User: What surface does this 68-residue minibinder cover on its target, a YscQ/HrcQ family type III secretion apparatus protein from Oxalobacteraceae?

Target: MTDTVAGDLTKQDLGSAPLSANPLLRRAPKVSASLAALTRKVGRGLRMVLPSQQAELTLRLAPASPGAQAANAAVLLSGAAGSVRLDDGARWLRVLTGIDLTAALADASGQDCPDWLTAAVAARLQGTPLGRTAQIRRAPITSEPQTCTLEFSLHQDGHLMLGSVHAAPQTWLRLLEECDATALRAPEDDFLEIPWYQPVVLGWHRLGESACASLAAGDIILPSRPAFERSGMGRFNLAGRNWRVRYLAPGQLQLISSESGLDMESVEDLDHGAAPDSPAETRGQDDAASAPLEELSLTLVFELGRIALPLGTLRSLAPQSILALQSGDPGNIGIFCAGRRVGQGEVVDVEGALGIRIVHWGGTC

Starting binder: SSVKEQLKELIEELGLGSWARELHEKYKDKLTDKQLRDIMHMLKYFTPRYSDDEVEEVVREYVAARLR

This is the structural model for those sequences.
């Protein structure tokens, strides 16, 4: 029973809160690390094959259901990884393996099935989480705390059959490491139309806050980290892949080649907008007592345009593919800082280097 | 009598197909006495419940798993 009421924070926190309680987590459900890992491992579901039955088995996280089953119908399967409780177990083992355990499980003493019978069942469960089962017996009436239920489905001869299996999250993690399963993917139709939005960046420029504030229309910036050359060749990370690209025309960018493995070091530099090169060189080396805000380093991002591609199109991209940009006009470059548009510029040629001339800076209109 | 001979006698008693005699001759010296006794128990359990072909399949699966 929780002893807190709705609005507890409003009663406690005004003017005299005695605790540094974290209101975000105070009433949050507790989740073990193993359960969290299990949810990631299972995801949308895991598919595996039962070759002896010419059938496909799918495991999914069960919804929070009441989970009603007869205790006498459940079977406990145990091995080195732990125990798994299978609802309606004799029937399901007959469906999954063809082996009828009704007589072996009828013994009221609750003894394990003979090891040779268990071995026959386990052999037919190879490829599933239950394939290394060492002991099978009628499940006891008592339930174990902290079990996680997976729902399995079997498609056989045009019929879909559903069942439930229960085990501790850590037991599931051990069992799933050893089974041969394929992760299910979302239905392609549902995701293929979702747009992927991404900016196409010409370069980045790091400068101090006071220098940034003094920029004005007419100023020309040579990006400290260019992504494109004046030739129109550039580099572009799209959906986790690094591409060499060519600017063809307003609104068109051509993929030339994928550069896997070469760009891992430079990807981190993009995250901070903090090229490690120029910004640190003179900071704090001139005089003492520099004001902290005057020394803040900002990163300007020069966007040529943005792409909006259906995910289905992303999956089909190859060398020579042409991407449509929503803008892509080198005379209309967006200048961004911390995700906000702070200006507009245009591409200029500064003695062979790609530069950005500021056309509009700062402010709202 | 030896476990090998007990298994042979059981195979004849149950009237199993020729597969059982062939399996016995091929593997009797490659399996332990415990494994041979397990096969005897499997034969007694499965024969009254399953067809000869189904019994053969289960026993061959057991033997294959033990010889890897």
């Amino acid at each position: 029973m929780t002893d807190t009421v709705a609005g507890d924070l409003t009663k406690q926190d005004l003017g005299s809160a005695p605790l540094s309680a974290n209101p975000l987590l105070r009433r949050a459900p507790k989740v073990s690390a193993s359960l969290a890992a299990l949810t990631r491992k299972v995801g949308r579901g895991l598919r595996m094959v039962l070759p002896s039955q010419q059938a496909e088995l799918t495991l999914r996280l069960a919804p929070a259901s009441p989970g009603a089953q007869a205790a006498n119908a459940a079977v406990l399967l145990s091995g080195a990884a732990g125990s798994v409780r299978l609802d309606d177990g004799a029937r399901w083992l007959r469906v999954l393996t063809g082996i009828d355990l009704t007589a072996a499980l009828a013994d009221a003493s609750g003894q394990d099935c003979p090891d040779w019978l268990t071995a026959a069942v386990a052999a037919r469960l190879q490829g599933t989480p239950l394939g290394r089962t060492a002991q099978i017996r009628r499940a006891p009436i008592t339930s174990e705390p902290q079990t996680c239920t997976l729902e399995f489905s079997l498609h056989q001869d045009g019929h879909l059959m559903l069942g439930s299996v229960h085990a501790a999250p850590q037991t599931w993690l051990r069992l799933l490491e050893e089974c041969d399963a394929t992760a299910l993917r979302a239905p392609e139709d549902d995701f293929l139309e979702i747009p992927w939005y991404q900016p196409v960046v010409l370069g980045w420029h790091r400068l101090g806050e006071s220098a940034c504030a003094s920029l004005a229309a007419g100023d020309i910036i040579l990006p400290s980290r260019p992504a494109f050359e004046r030739s129109g060749m550039g580099r572009f990370n799209l959906a986790g892949r690094n591409w060499r690209v060519r600017y063809l025309a307003p609104g068109q960018l051509q993929l030339i080649s994928s550069e896997s493995g070469l760009d891992m070091e430079s990807v981190e530099d993009l995250d901070h907008g903090a090229a490690p090169d120029s910004p640190a060189e003179t900071r704090g080396q001139d005089d003492a007592a520099s004001a902290p805000l005057e020394e803040l380093s900002l990163t300007l991002v020069f966007e040529l345009g943005r792409i909006a591609l259906p995910l289905g199109t992303l999956r089909s991209l190859a060398p020579q593919s042409i991407l449509a940009l929503q803008s892509g006009d080198p005379g209309n470059i967006g200048i961004f800082c911390a995700g906000r548009r702070v200006g507009q510029g245009e591409v200029v040629d500064v003695e062979g280097a790609l530069g950005i001339r500021i056309v509009h800076w700062g402010g709202t209109c | 009598s030896s476990v090998k001979e007990q298994l042979k006698e059981l195979i004849e008693e149950l009237g199993l197909g020729s597969w059982a005699r062939e399996l016995h001759e091929k593997y009797k010296d490659k399996l332990t006495d415990k494994q041979l006794r397990d096969i005897m128990h499997m034969l007694k359990y499965f024969t009254p419940r399953y067809s000869d072909d189904e019994v053969e399949e289960v026993v061959r699966e057991y033997v294959a798993a033990r010889l890897r």

Model: It covers a largely nonpolar helical patch, target W116, L117, A119 and A120, flanked by charged D115 and R124, plus the loop from G98 to D100. The binder's third and fourth helices supply most contacts. All structures and effects here are predictions, not measurements, and real binding may differ.

User: Could mutating the binder from M to R at position 42, E to Q at 57 and Y to R at 62 weaken the interaction?

Model: Yes, it likely weakens it greatly. Originally, M42 rests on target W116, E57 forms a salt bridge with target R124, and Y62 covers target A119. The candidate has no reliable pose. Putting charges against nonpolar surface may hurt, but no single mutation can be blamed.

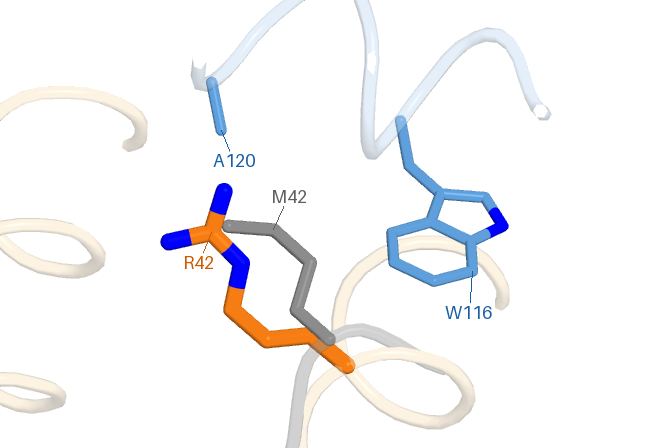
M to R at 42 overlaid on the earlier pose, with the old side chain gray, the new orange, and target W116 and A120 blue. These views use one predicted model apiece and draw its polar contacts as dashes; the description keeps to bonds found in a majority of the models.

User: Should I expect D to G at 38, M to G at 42 and Y to S at 50 to boost binding?

Model: No, expect a steep decline, with no dependable placement. The glycines remove side chains lying against target W116 and may loosen the third helix. Serine is probably too short to keep the tyrosine's hydrogen bonds to the target backbone at G98 and D100.

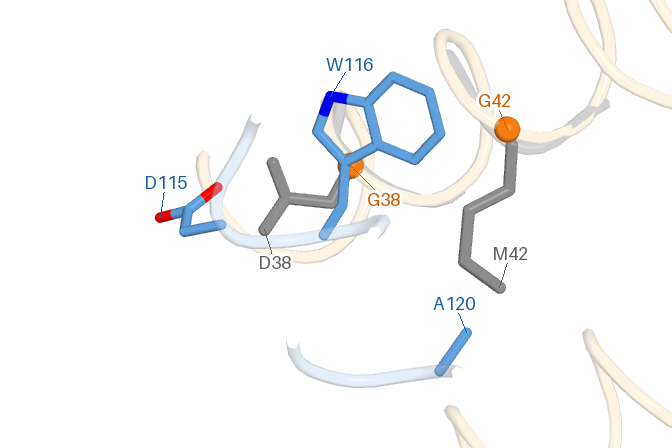
Glycines at 38 and 42, overlaid near target D115, W116 and A120.

User: Does the candidate with V to D at 58 show enhanced affinity over the start?

Model: No, predicted affinity is diminished. This fourth-helix valine only grazes target A120 and R124. Aspartate gains a salt bridge to R124, but binder E61 loses its own. The binder may simply be trading bridges while paying to bury a charge.

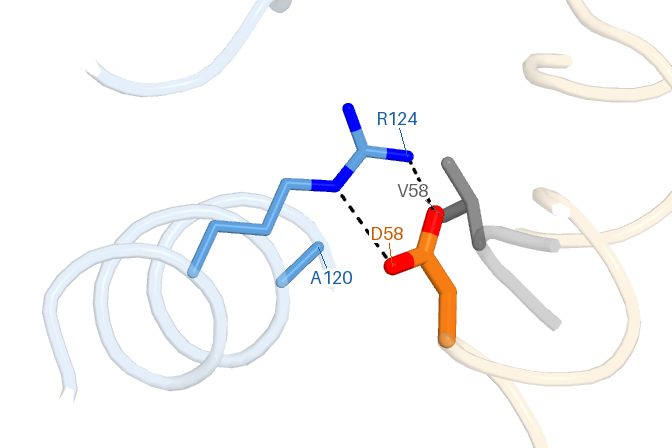
V to D at 58, beside target A120 and R124.

User: Could L to K at 16, L to F at 43 and V to I at 58 weaken the interaction?

Model: Unlikely; they are predicted to strengthen it greatly, making this the best design so far. Positions 16 and 43 make no lasting target contact, while the larger isoleucine nestles against target I99 and R124. Binder M42 and F46 now reach target A120, and A65 meets target A123, although Y45 loses its hydrogen bond to target D100. Better filling at 58 is a plausible cause, but it is not isolated. All three mutations carry forward.

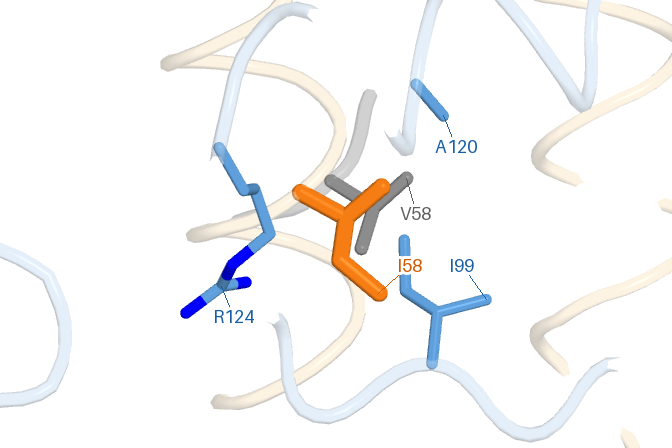
V to I at 58, beside target I99, A120 and R124.

User: Should I expect Y to M at 45, I to D at 58 and A to W at 65 to boost binding?

Model: No, expect a large drop, and no convincing pose. Binder Y45 had leaned on target W116 and L117, and I58 on target I99 and R124. Losing the ring and adding charge may spoil that fit, while tryptophan could crowd the spot where alanine meets target A123.

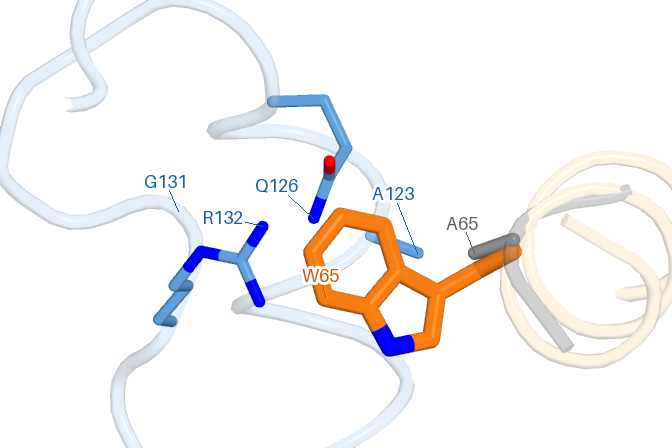
A to W at 65, overlaid near target A123, Q126, G131 and R132.

User: Do M to V at 42, F to H at 46 and R to I at 66 enhance affinity?

Model: No, modelled affinity is sharply diminished, and placement is uncertain. Binder M42 and F46 together cover target I99, W116, L117 and A120, which shorter valine and more polar histidine may do poorly. Binder R66 had only brushed target A119.

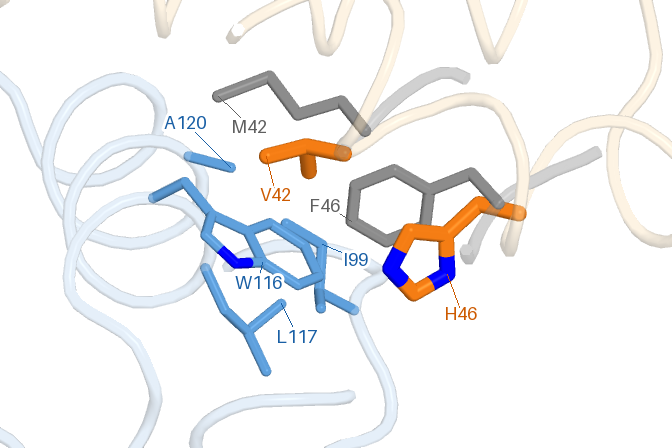
F to H at 46 and M to V at 42, overlaid near target I99, W116, L117 and A120.

User: Could E to I at 57 weaken the interaction?

Model: Yes, it likely does. Isoleucine cannot keep glutamate's salt bridge and hardly reaches target R124, which also loses contact with binder I58. The acid may therefore hold that arginine in place for its neighbor.

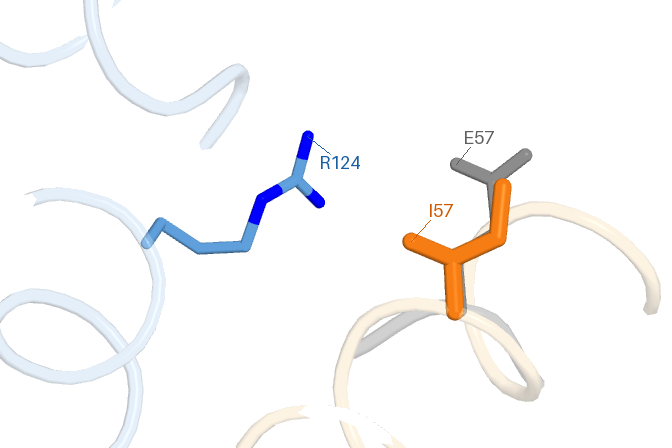
E to I at 57, beside target R124.

User: Should I expect a boost from K to A at 34, D to E at 38 and E to K at 61?

Model: No, expect much weaker binding. Position 38 still touches target W116, but salt bridges vanish between 34 and target D115 and between 61 and target R124. The new lysine remains against that arginine, so repulsion may contribute.

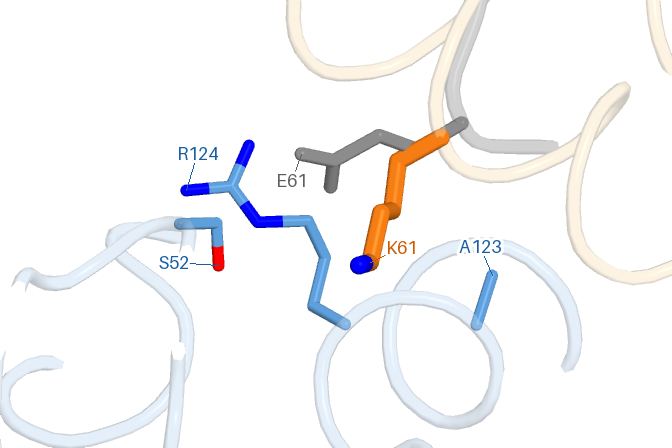
E to K at 61, beside target S52, A123 and R124.

User: Does Y to N at 62 enhance affinity over the best design so far?

Model: No, predicted affinity is greatly diminished, with no trustworthy pose. Tyrosine's ring had lain over target A119. A small alanine leaves room for a broad ring, and short, polar asparagine probably cannot replace that cover.

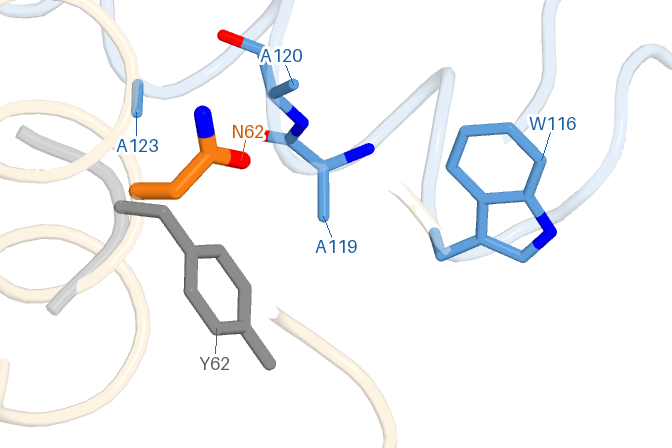
Y to N at 62, overlaid near target W116, A119, A120 and A123.

User: Could Y to V at 45, F to W at 46 and Y to V at 50 weaken the interaction?

Model: Yes, severe weakening is predicted, and the pose is unresolved. The valines lack the ring that met target W116 and L117 and the hydroxyl suited to bonding with the target loop. Tryptophan may overfill phenylalanine's space among target I99, L117 and A120.

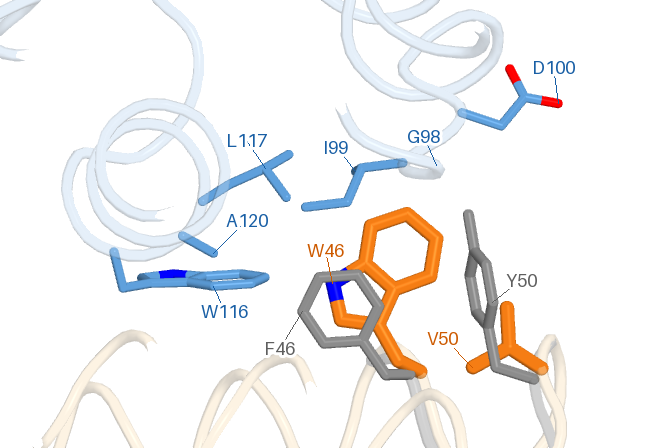
F to W at 46 and Y to V at 50, overlaid near target G98 to D100, W116, L117 and A120.

User: Should I expect K to R at 34, I to K at 58 and Y to A at 62 to boost binding?

Model: No, expect a major decline, without a credible pose. Arginine could in principle still pair with target D115. Likelier problems are lysine bringing positive charge toward target I99 and R124, and the loss of the ring over target A119.

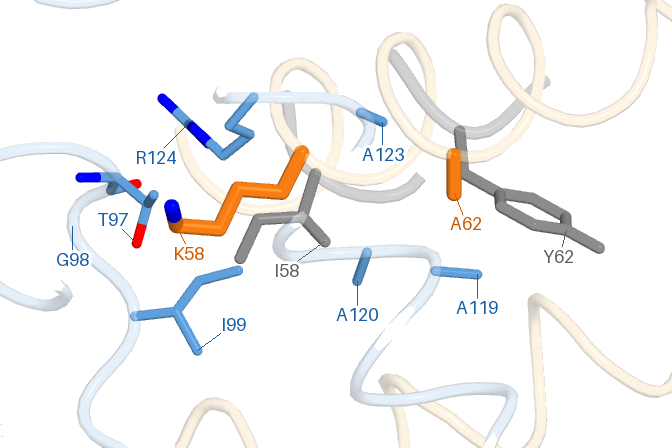
I to K at 58 and Y to A at 62, overlaid near target I99, A119 and R124.

User: Does the candidate with E to D at 61 show enhanced affinity?

Model: Yes, computed affinity is enhanced, and it becomes the best design so far. Like glutamate, aspartate lies against target R124 and forms a salt bridge. Elsewhere, target D115 loses both its bridge to binder K34 and its unfavorable closeness to binder D38, and binder Y45 leaves target L117. A shorter acid may cost less flexibility on binding, but the contacts do not clearly explain the gain.

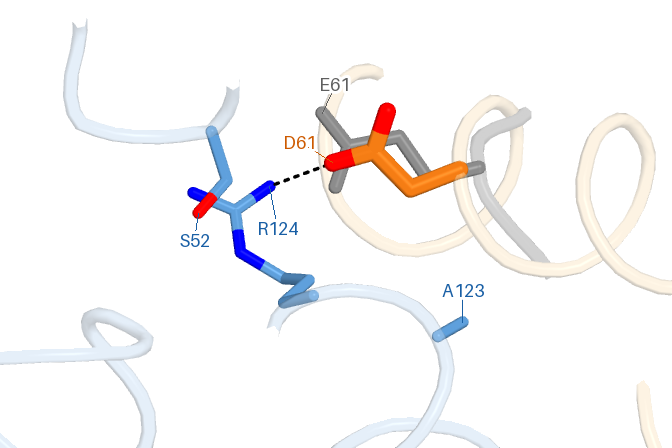
E to D at 61, beside target S52, A123 and R124.

User: Could H to N at 41, M to F at 42 and F to L at 43 weaken this design's interaction?

Model: Unlikely; it is expected to stay similar, and the mutations are not kept. Position 41 still meets target W116, 42 still spans target W116 and A120, and 43 stays off the interface. Another sizeable nonpolar residue seems acceptable at 42.

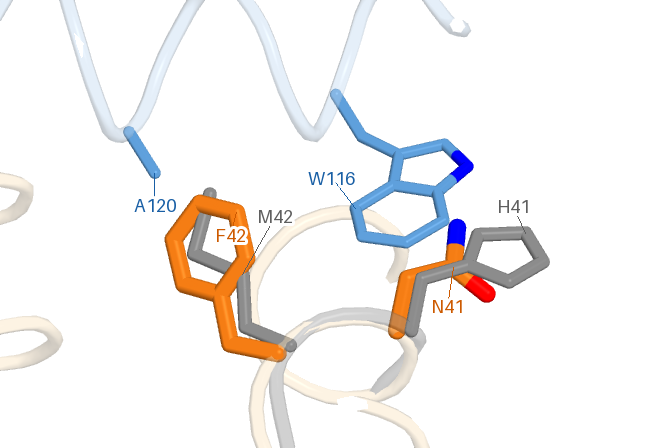
M to F at 42 and H to N at 41, beside target W116 and A120.

User: Should I expect F to V at 46, I to E at 58 and R to K at 68 to boost binding?

Model: No, expect a heavy loss, with no settled placement. Valine probably underfills phenylalanine's site, and glutamate puts charge where isoleucine met target I99. Binder R68 only skimmed target Q126, so it seems less important.

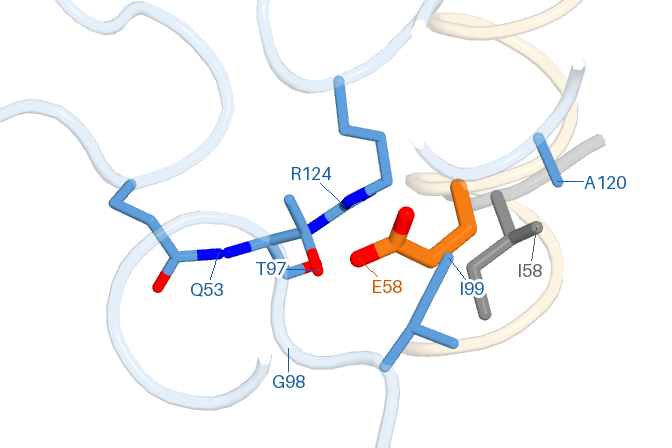
I to E at 58, overlaid near target I99, A120 and R124.

User: Do Q to E at 6, K to Q at 26 and H to Q at 41 enhance affinity?

Model: No, predicted affinity is comparable, so none is retained. Positions 6 and 26, in the first two helices, have no persistent target contact. Glutamine at 41 touches target W116 as histidine does, suggesting a tolerant position.

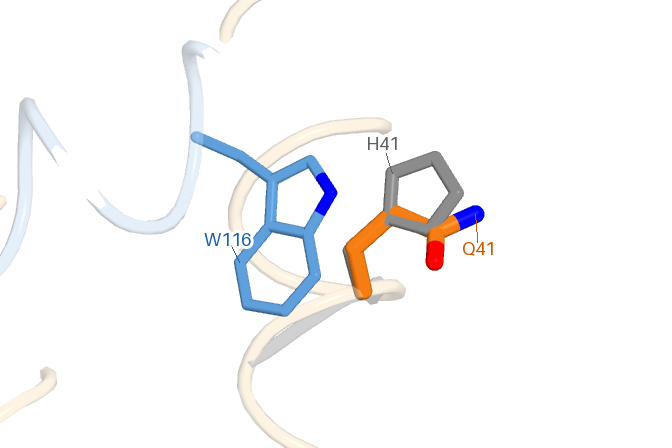
H to Q at 41, beside target W116.

User: Could E to D at 57, I to M at 58 and D to Y at 61 weaken the interaction?

Model: Yes, it likely weakens greatly. The binder shifts, and tyrosine reaches target A119, A122, A123 and Q126, with a hydrogen bond to the G131 backbone. However, 57 and 61 lose their salt bridges to target R124, 58 leaves target I99, and Y50 loses its bond to target D100. The new contacts apparently cannot compensate.

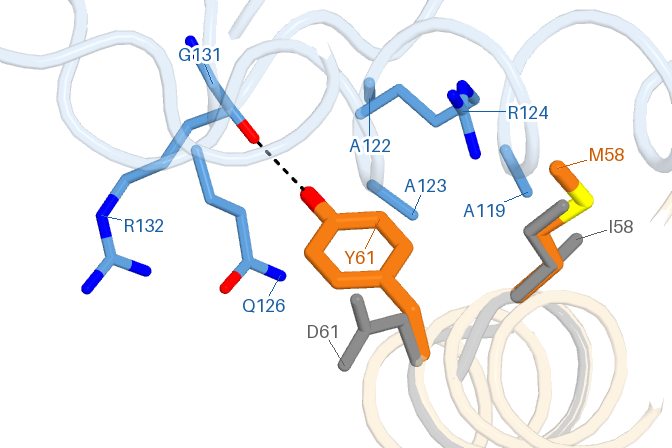
D to Y at 61 and I to M at 58 near target A119, A123, R124 and G131, with the old binder overlaid on the new pose.

User: Which design ranks highest, and what does this target want?

Model: The best carries K16, F43, I58 and D61, and is predicted to bind far better than the start: SSVKEQLKELIEELGKGSWARELHEKYKDKLTDKQLRDIMHMFKYFTPRYSDDEVEEIVRDYVAARLR

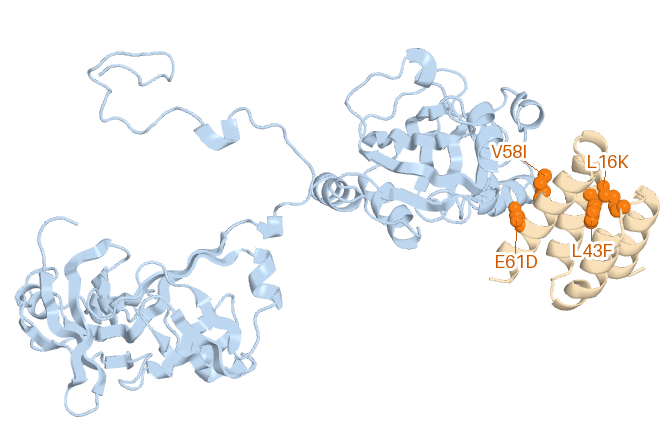
The whole complex, with the target pale blue, the binder pale orange and side chains differing from the start as orange spheres.

The predictions favor nonpolar cover over target I99, W116, L117, A119 and A120. On the binder, that means isoleucine at 58, tyrosine at 62 and methionine or perhaps phenylalanine at 42. Combined mutations also suggest keeping aromatic Y45 and F46, hydrogen-bonding Y50 and small A65, while 41 accepts several polar side chains.

They also favor acids beside target R124: glutamate at 57 and aspartate at 61. They disfavor charge at 58, losing the ring at 62, and giving up those salt bridges, even for new contacts elsewhere.